Biochemist: The target is a dsRNA-specific ribonuclease from Deinococcus, possibly just one domain of it: MNANAKGDLIARLLTLGLGTPTFEAVAEGPPHDRHFQVTVLTGGHPLGQGEGRSKRDAERQAAEAALERLDTPGMLPTAPAGRWPIYAAVLEGALEVALDLAPEEATLDDVRRDAARLYRELLADLGHGPEGGEA

The starting minibinder is: SSSLERLFRRVDRIFRREFEEGEDESPEELKDELREALREEVGDQLSSSVISSMVDGMVNFFRELAGAGMGEEELRVFLKFLRRYIRRVVRQYQ

Structural biologist: All structures and effects on binding here are computer predictions, not measurements.

Biochemist: What happens in the first round, with F19D+E21S+F81L?

Structural biologist: The modelled interface deteriorates sharply, and no reliable binding arrangement emerges. In the starting binder, F19 and E21 have no lasting target contact, while F81, on helix 4, nestles against the target's L95, L99, L108 and V111. A smaller leucine may underfill that hydrophobic patch, but losing F19 could also disturb the binder's fold.

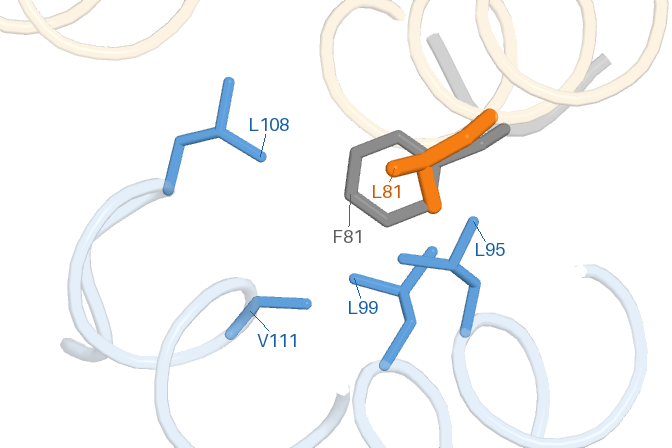
F81L beside target residues L95, L99, L108 and V111, with the old side chain gray, the new one orange and the target's residues blue. The close-ups each come from a single predicted structure, whose polar contacts are dashed; only those that persist from model to model count as bonds in the text.

Biochemist: How about F61W, on helix 3?

Structural biologist: A large deterioration in the modelled interface follows. Tryptophan meets the same target residues as phenylalanine, L95, L108 and R112, but the binder shifts and makes new contacts elsewhere. The bigger ring may spoil a close fit.

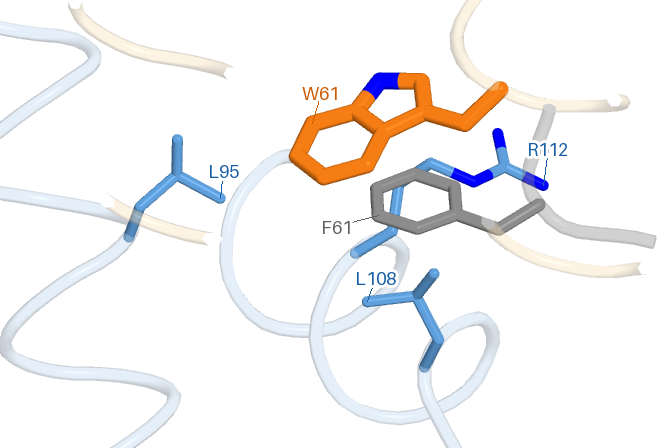
F61W with target residues L95, L108 and R112.

Biochemist: And G57D, on the same helix?

Structural biologist: The modelled interface improves, and this becomes the parent, the design that further swaps build on. Glycine only grazes the target's L108 and D109. Aspartate rests against both and hydrogen-bonds to the D109 backbone, which apparently outweighs bringing like charges together. The binder's E74 also reaches target L91.

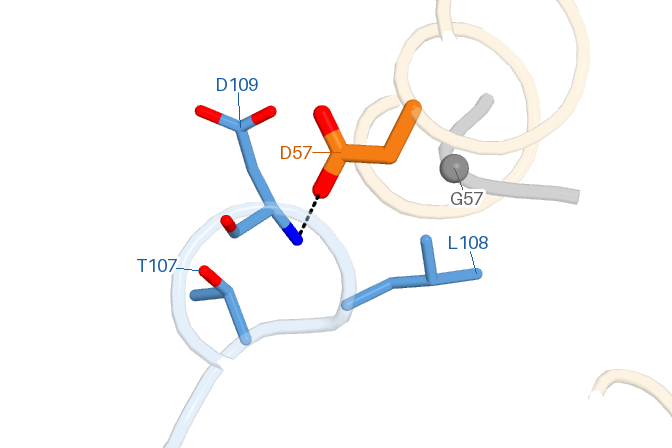
G57D with target residues T107, L108 and D109.

Biochemist: What does E64I do?

Structural biologist: It improves the modelled interface, so the parent now carries G57D+E64I. On helix 3, a salt bridge to the target's R112 gives way to packing against that residue, while the binder's E74 leaves target L91. Arginine has a long hydrocarbon stem, and covering it may be worth more than an exposed ion pair.

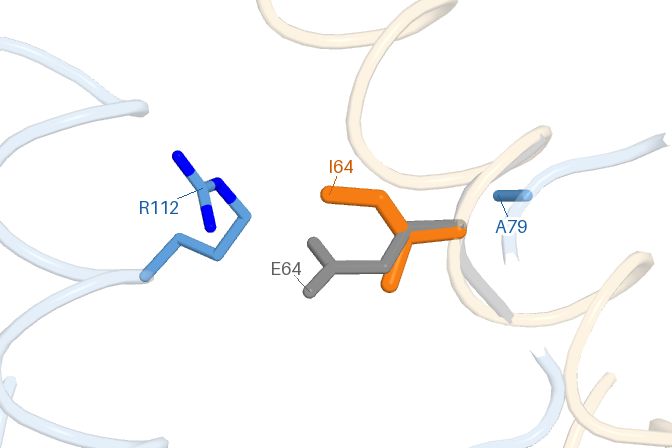
E64I with target residues A79 and R112, the old binder overlaid on the new pose.

Biochemist: Next is D24P.

Structural biologist: The modelled interface is essentially unchanged, and the parent stays. Neither residue at this binder loop position keeps a target contact, so proline's rigidity seems to matter little.

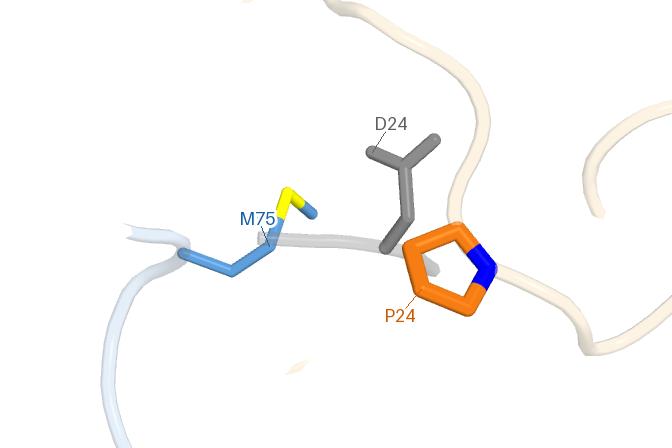
D24P with target residue M75.

Biochemist: What about E74S, on helix 4?

Structural biologist: The modelled interface holds level, and the swap is not kept. Glutamate lies against the target's I86 and A88, whereas serine just brushes A88. The binder's V77 picks up packing on A88, perhaps compensating.

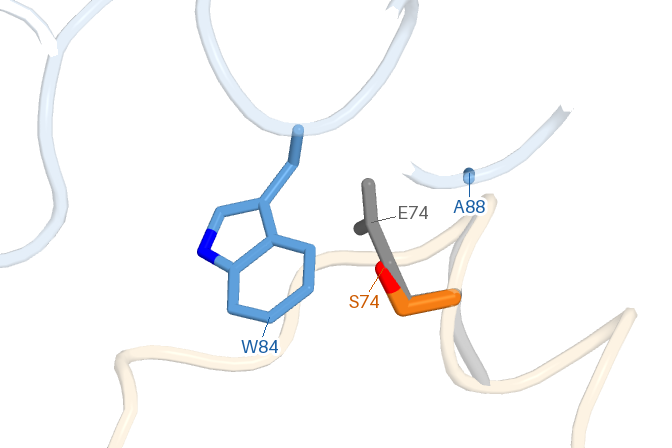
E74S with target residues W84 and A88, the old binder overlaid on the new pose.

Biochemist: Does E25L change anything?

Structural biologist: Not appreciably in the modelled interface, so the parent stands. This binder loop position has no persistent target partner before or after, leaving leucine nothing there to cover.

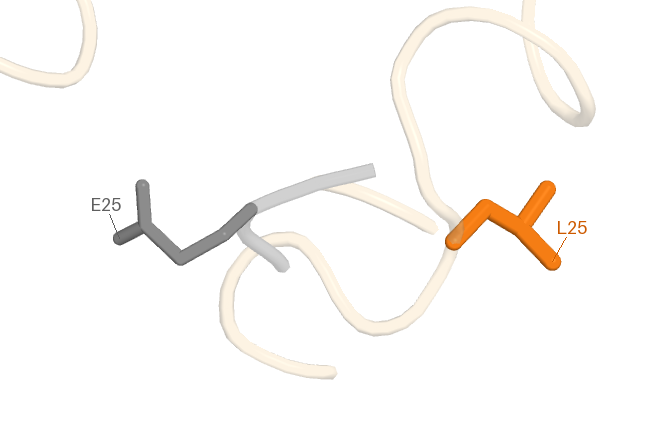
E25L, the old binder overlaid on the new pose, with no target residue near enough to draw.

Biochemist: And K80R, on helix 4?

Structural biologist: The modelled interface comes out about even, and lysine stays. It forms salt bridges with the target's E92 and E96. Arginine keeps only E92, but the binder's R84 takes over E96, so positive charge still meets the acidic patch.

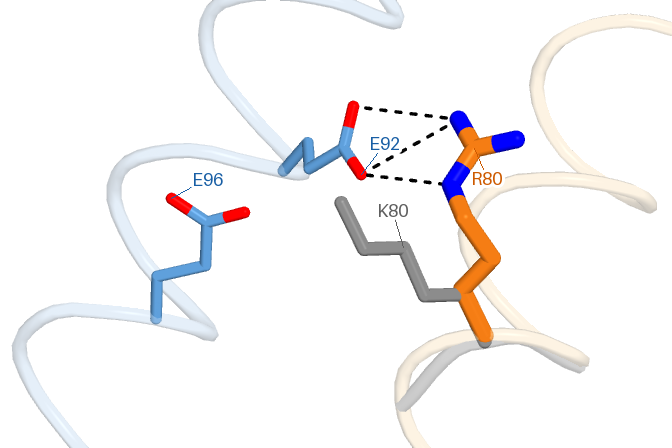
K80R with target residues E92 and E96.

Biochemist: How does N60H fare?

Structural biologist: It leaves the modelled interface much as it was and is set aside. From helix 3, both side chains merely skim the target's D109 and R112, probably too lightly to matter.

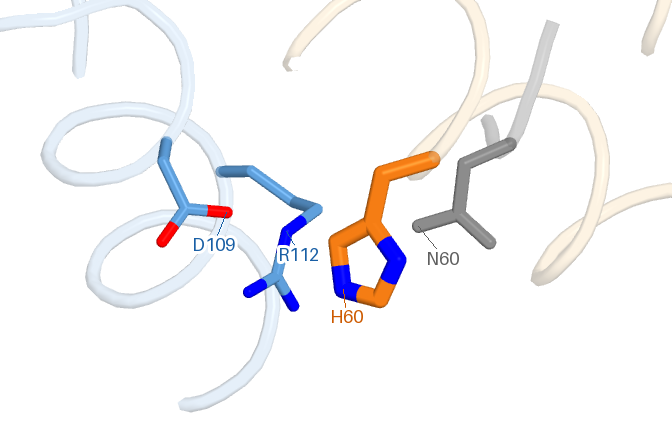
N60H with target residues D109 and R112.

Biochemist: What comes of V77L?

Structural biologist: The modelled interface deteriorates, so valine remains. It sits on helix 4 against the target's L91 and E92. Leucine adds target A88, which the binder's E73 also reaches while its E74 loses touch. I suspect the longer side chain nudges the helix into a poorer fit.

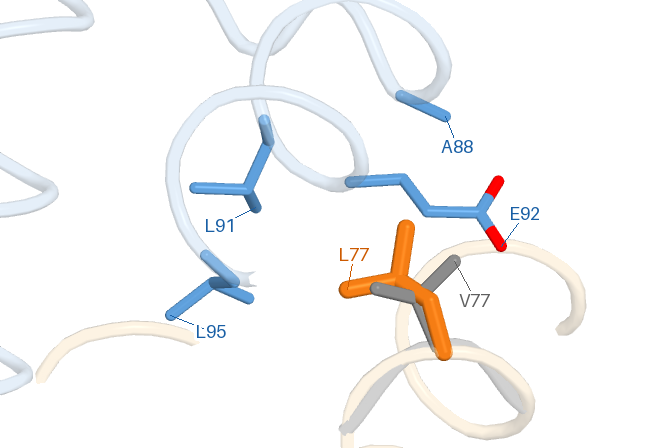
V77L with target residues A88, L91, E92 and L95, the old binder overlaid on the new pose.

Biochemist: And Q92N, near the binder's C-terminus?

Structural biologist: There is no real change in the modelled interface or the parent. Glutamine leans on the target's E104 and hydrogen-bonds to its backbone, while the shorter asparagine hardly reaches it. That bond appears dispensable.

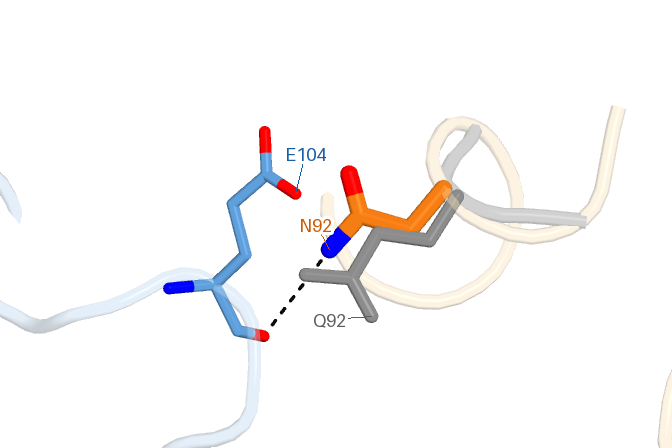
Q92N with target residue E104, the old binder overlaid on the new pose.

Biochemist: What about E23R+D57Y+R63E together?

Structural biologist: The modelled interface deteriorates badly. Binder positions 23 and 63 have no stable target contact either way. Tyrosine at 57 lies across the target's T107, L108 and D109 but lacks aspartate's backbone hydrogen bond, and the binder's Y85 loses its bond to target A106. That makes D57Y the natural suspect, though the charge reversals could contribute.

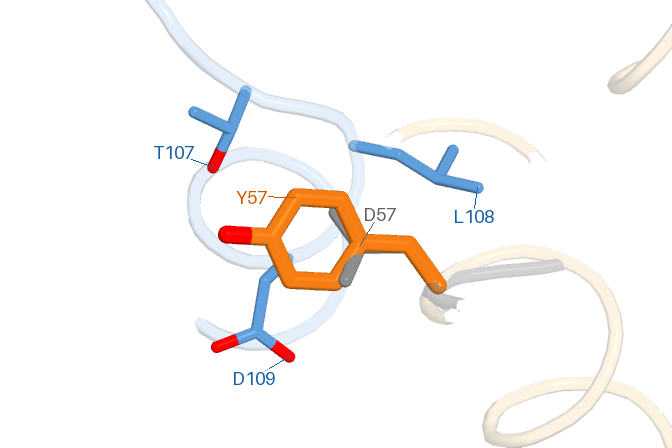
D57Y with target residues T107, L108 and D109, the old binder overlaid on the new pose.

Biochemist: What does F61I give?

Structural biologist: A steep deterioration of the modelled interface. Isoleucine keeps the target's L108 and R112 but misses L95, and the binder's A68 comes off target I86. With tryptophan also faring poorly, the site seems to need phenylalanine's size and shape, beyond simple hydrophobicity.

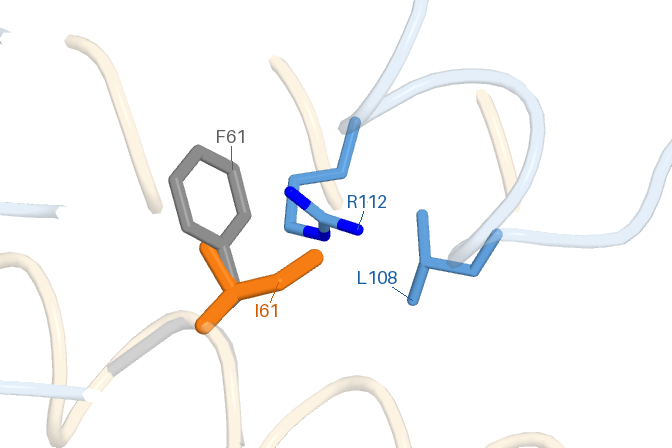
F61I with target residues L108 and R112, the old binder overlaid on the new pose.

Biochemist: Then F61K+V77D+Y85W?

Structural biologist: Here the modelled interface deteriorates severely, with no trustworthy pose to inspect. Charges replace binder side chains that cover the target's L95, L108 and L91, which is plausibly costly. Tryptophan also replaces the helix 4 tyrosine that lies on target T107 and L108 and bonds to the A106 and L108 backbone. The effects cannot be separated.

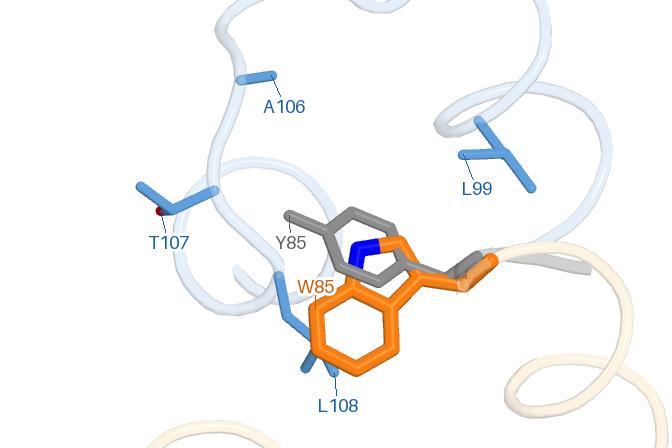
Y85W with target residues L99, A106, T107 and L108, the variant overlaid on the earlier design's pose.

Biochemist: And I64M+E74D+V77N?

Structural biologist: The modelled interface deteriorates drastically, and the binder's placement is uncertain. The swapped residues had packed against the target's R112, I86, A88, L91 and E92. A polar asparagine facing that leucine looks unfavorable, but no variant tests it alone.

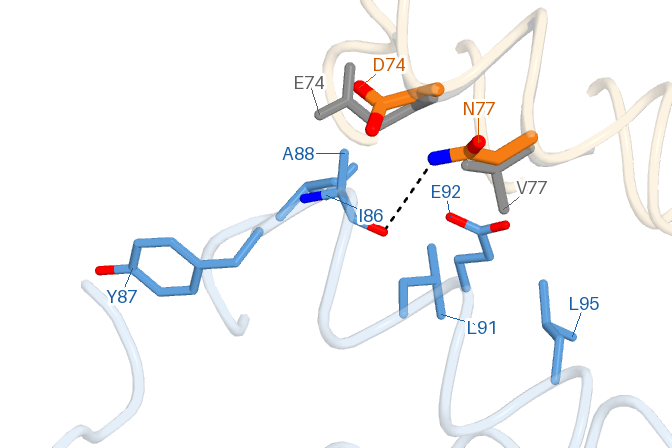
V77N and E74D with target residues including I86, A88, L91 and E92.

Biochemist: What happens with F81Y?

Structural biologist: It makes the modelled interface deteriorate greatly. Tyrosine retains the target's L95, L108 and V111, loses L99, and hydrogen-bonds to the L108 backbone. Burying a hydroxyl in this hydrophobic patch probably costs more than the bond repays.

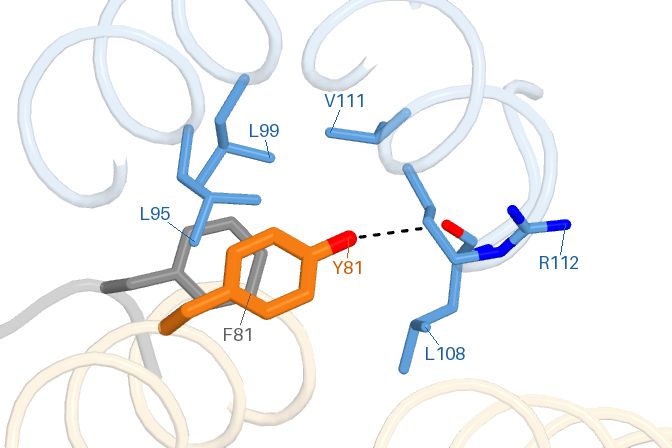
F81Y with target residues L95, L99, L108, V111 and R112.

Biochemist: How about Y85R?

Structural biologist: The modelled interface deteriorates by a wide margin. Arginine still bonds to the target's A106 backbone and touches L108, but loses the T107 packing and the L108 backbone bond. Nearby, the binder's R88 and Q92 give up contacts along the target's A102 to E104 loop. A flat ring may support that loop better than a flexible, charged chain.

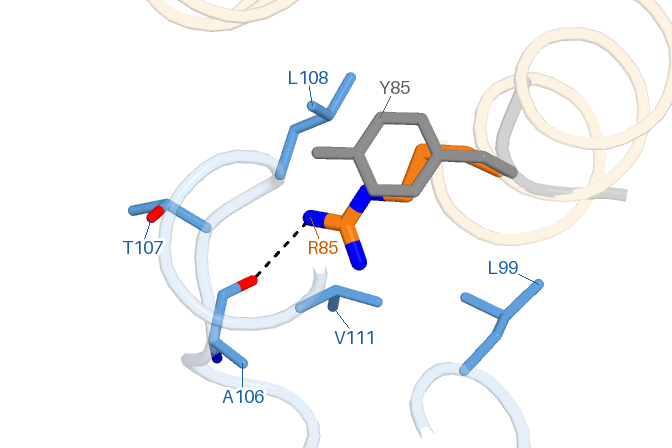
Y85R with target residues L99, A106, T107, L108 and V111.

Biochemist: And E74S+Y85F+Q92R?

Structural biologist: The modelled interface improves, making this the new parent. Phenylalanine keeps the ring against the target's T107 and L108 without tyrosine's hydrogen bonds. Arginine preserves the bond to the target's E104 backbone and extends the packing to E105, a plausible match for an acidic loop. Serine touches target I86, and the binder's V77 gains target A88. E74S alone was neutral, which points toward the other swaps, but neither is isolated.

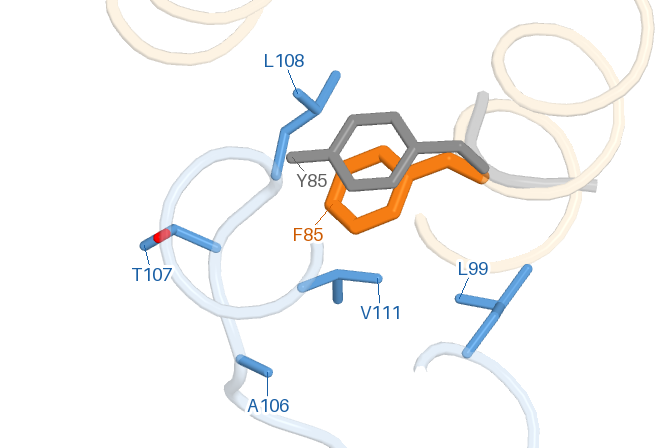
Y85F with target residues L99, A106, T107, L108 and V111.

Biochemist: Which design is best overall?

Structural biologist: The one carrying G57D+E64I+E74S+Y85F+Q92R, whose interface is confidently predicted and greatly improved over the start: SSSLERLFRRVDRIFRREFEEGEDESPEELKDELREALREEVGDQLSSSVISSMVDDMVNFFRILAGAGMGEESLRVFLKFLRRFIRRVVRRYQ

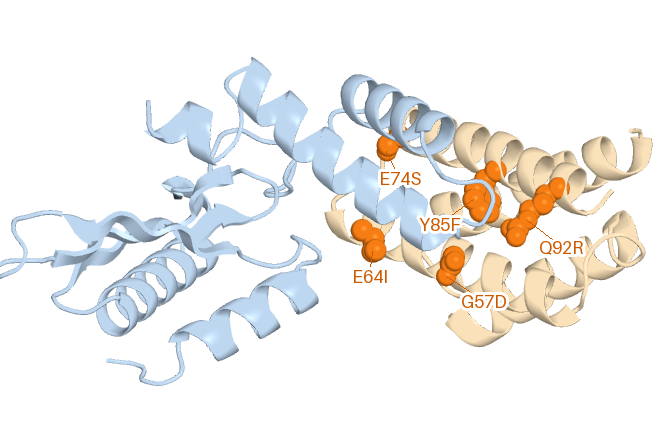
The whole final complex, target pale blue and binder pale orange, with side chains that differ from the start as orange spheres.

Biochemist: So what does this target want from a binder?

Structural biologist: The predictions favor a closely fitted hydrophobic center on binder helices 3 and 4. That means phenylalanine at 61 and 81 against the target's L95 and L108, a compact valine at 77 against L91, and an aromatic ring at 85 over T107 and L108, with the hydroxyl optional. Beside these, they favor aspartate at 57 bonding to the target's D109 backbone and isoleucine at 64 against R112.

Around the edge, the best model pairs the binder's R76, K80 and R84 with the target's E92, E96 and D100, while binder R88 and R92 hold the backbone from L99 to E104. Of these, 76, 84 and 88 were never varied. Binder positions 24, 25, 60, 74, 80 and 92 tolerate the single swaps tried.

The predictions argue against resizing the side chain at 61, lengthening it at 77, adding a hydroxyl at 81 or replacing the ring at 85 with arginine. In this center, an extra contact or hydrogen bond does not appear to make up for a poorer fit.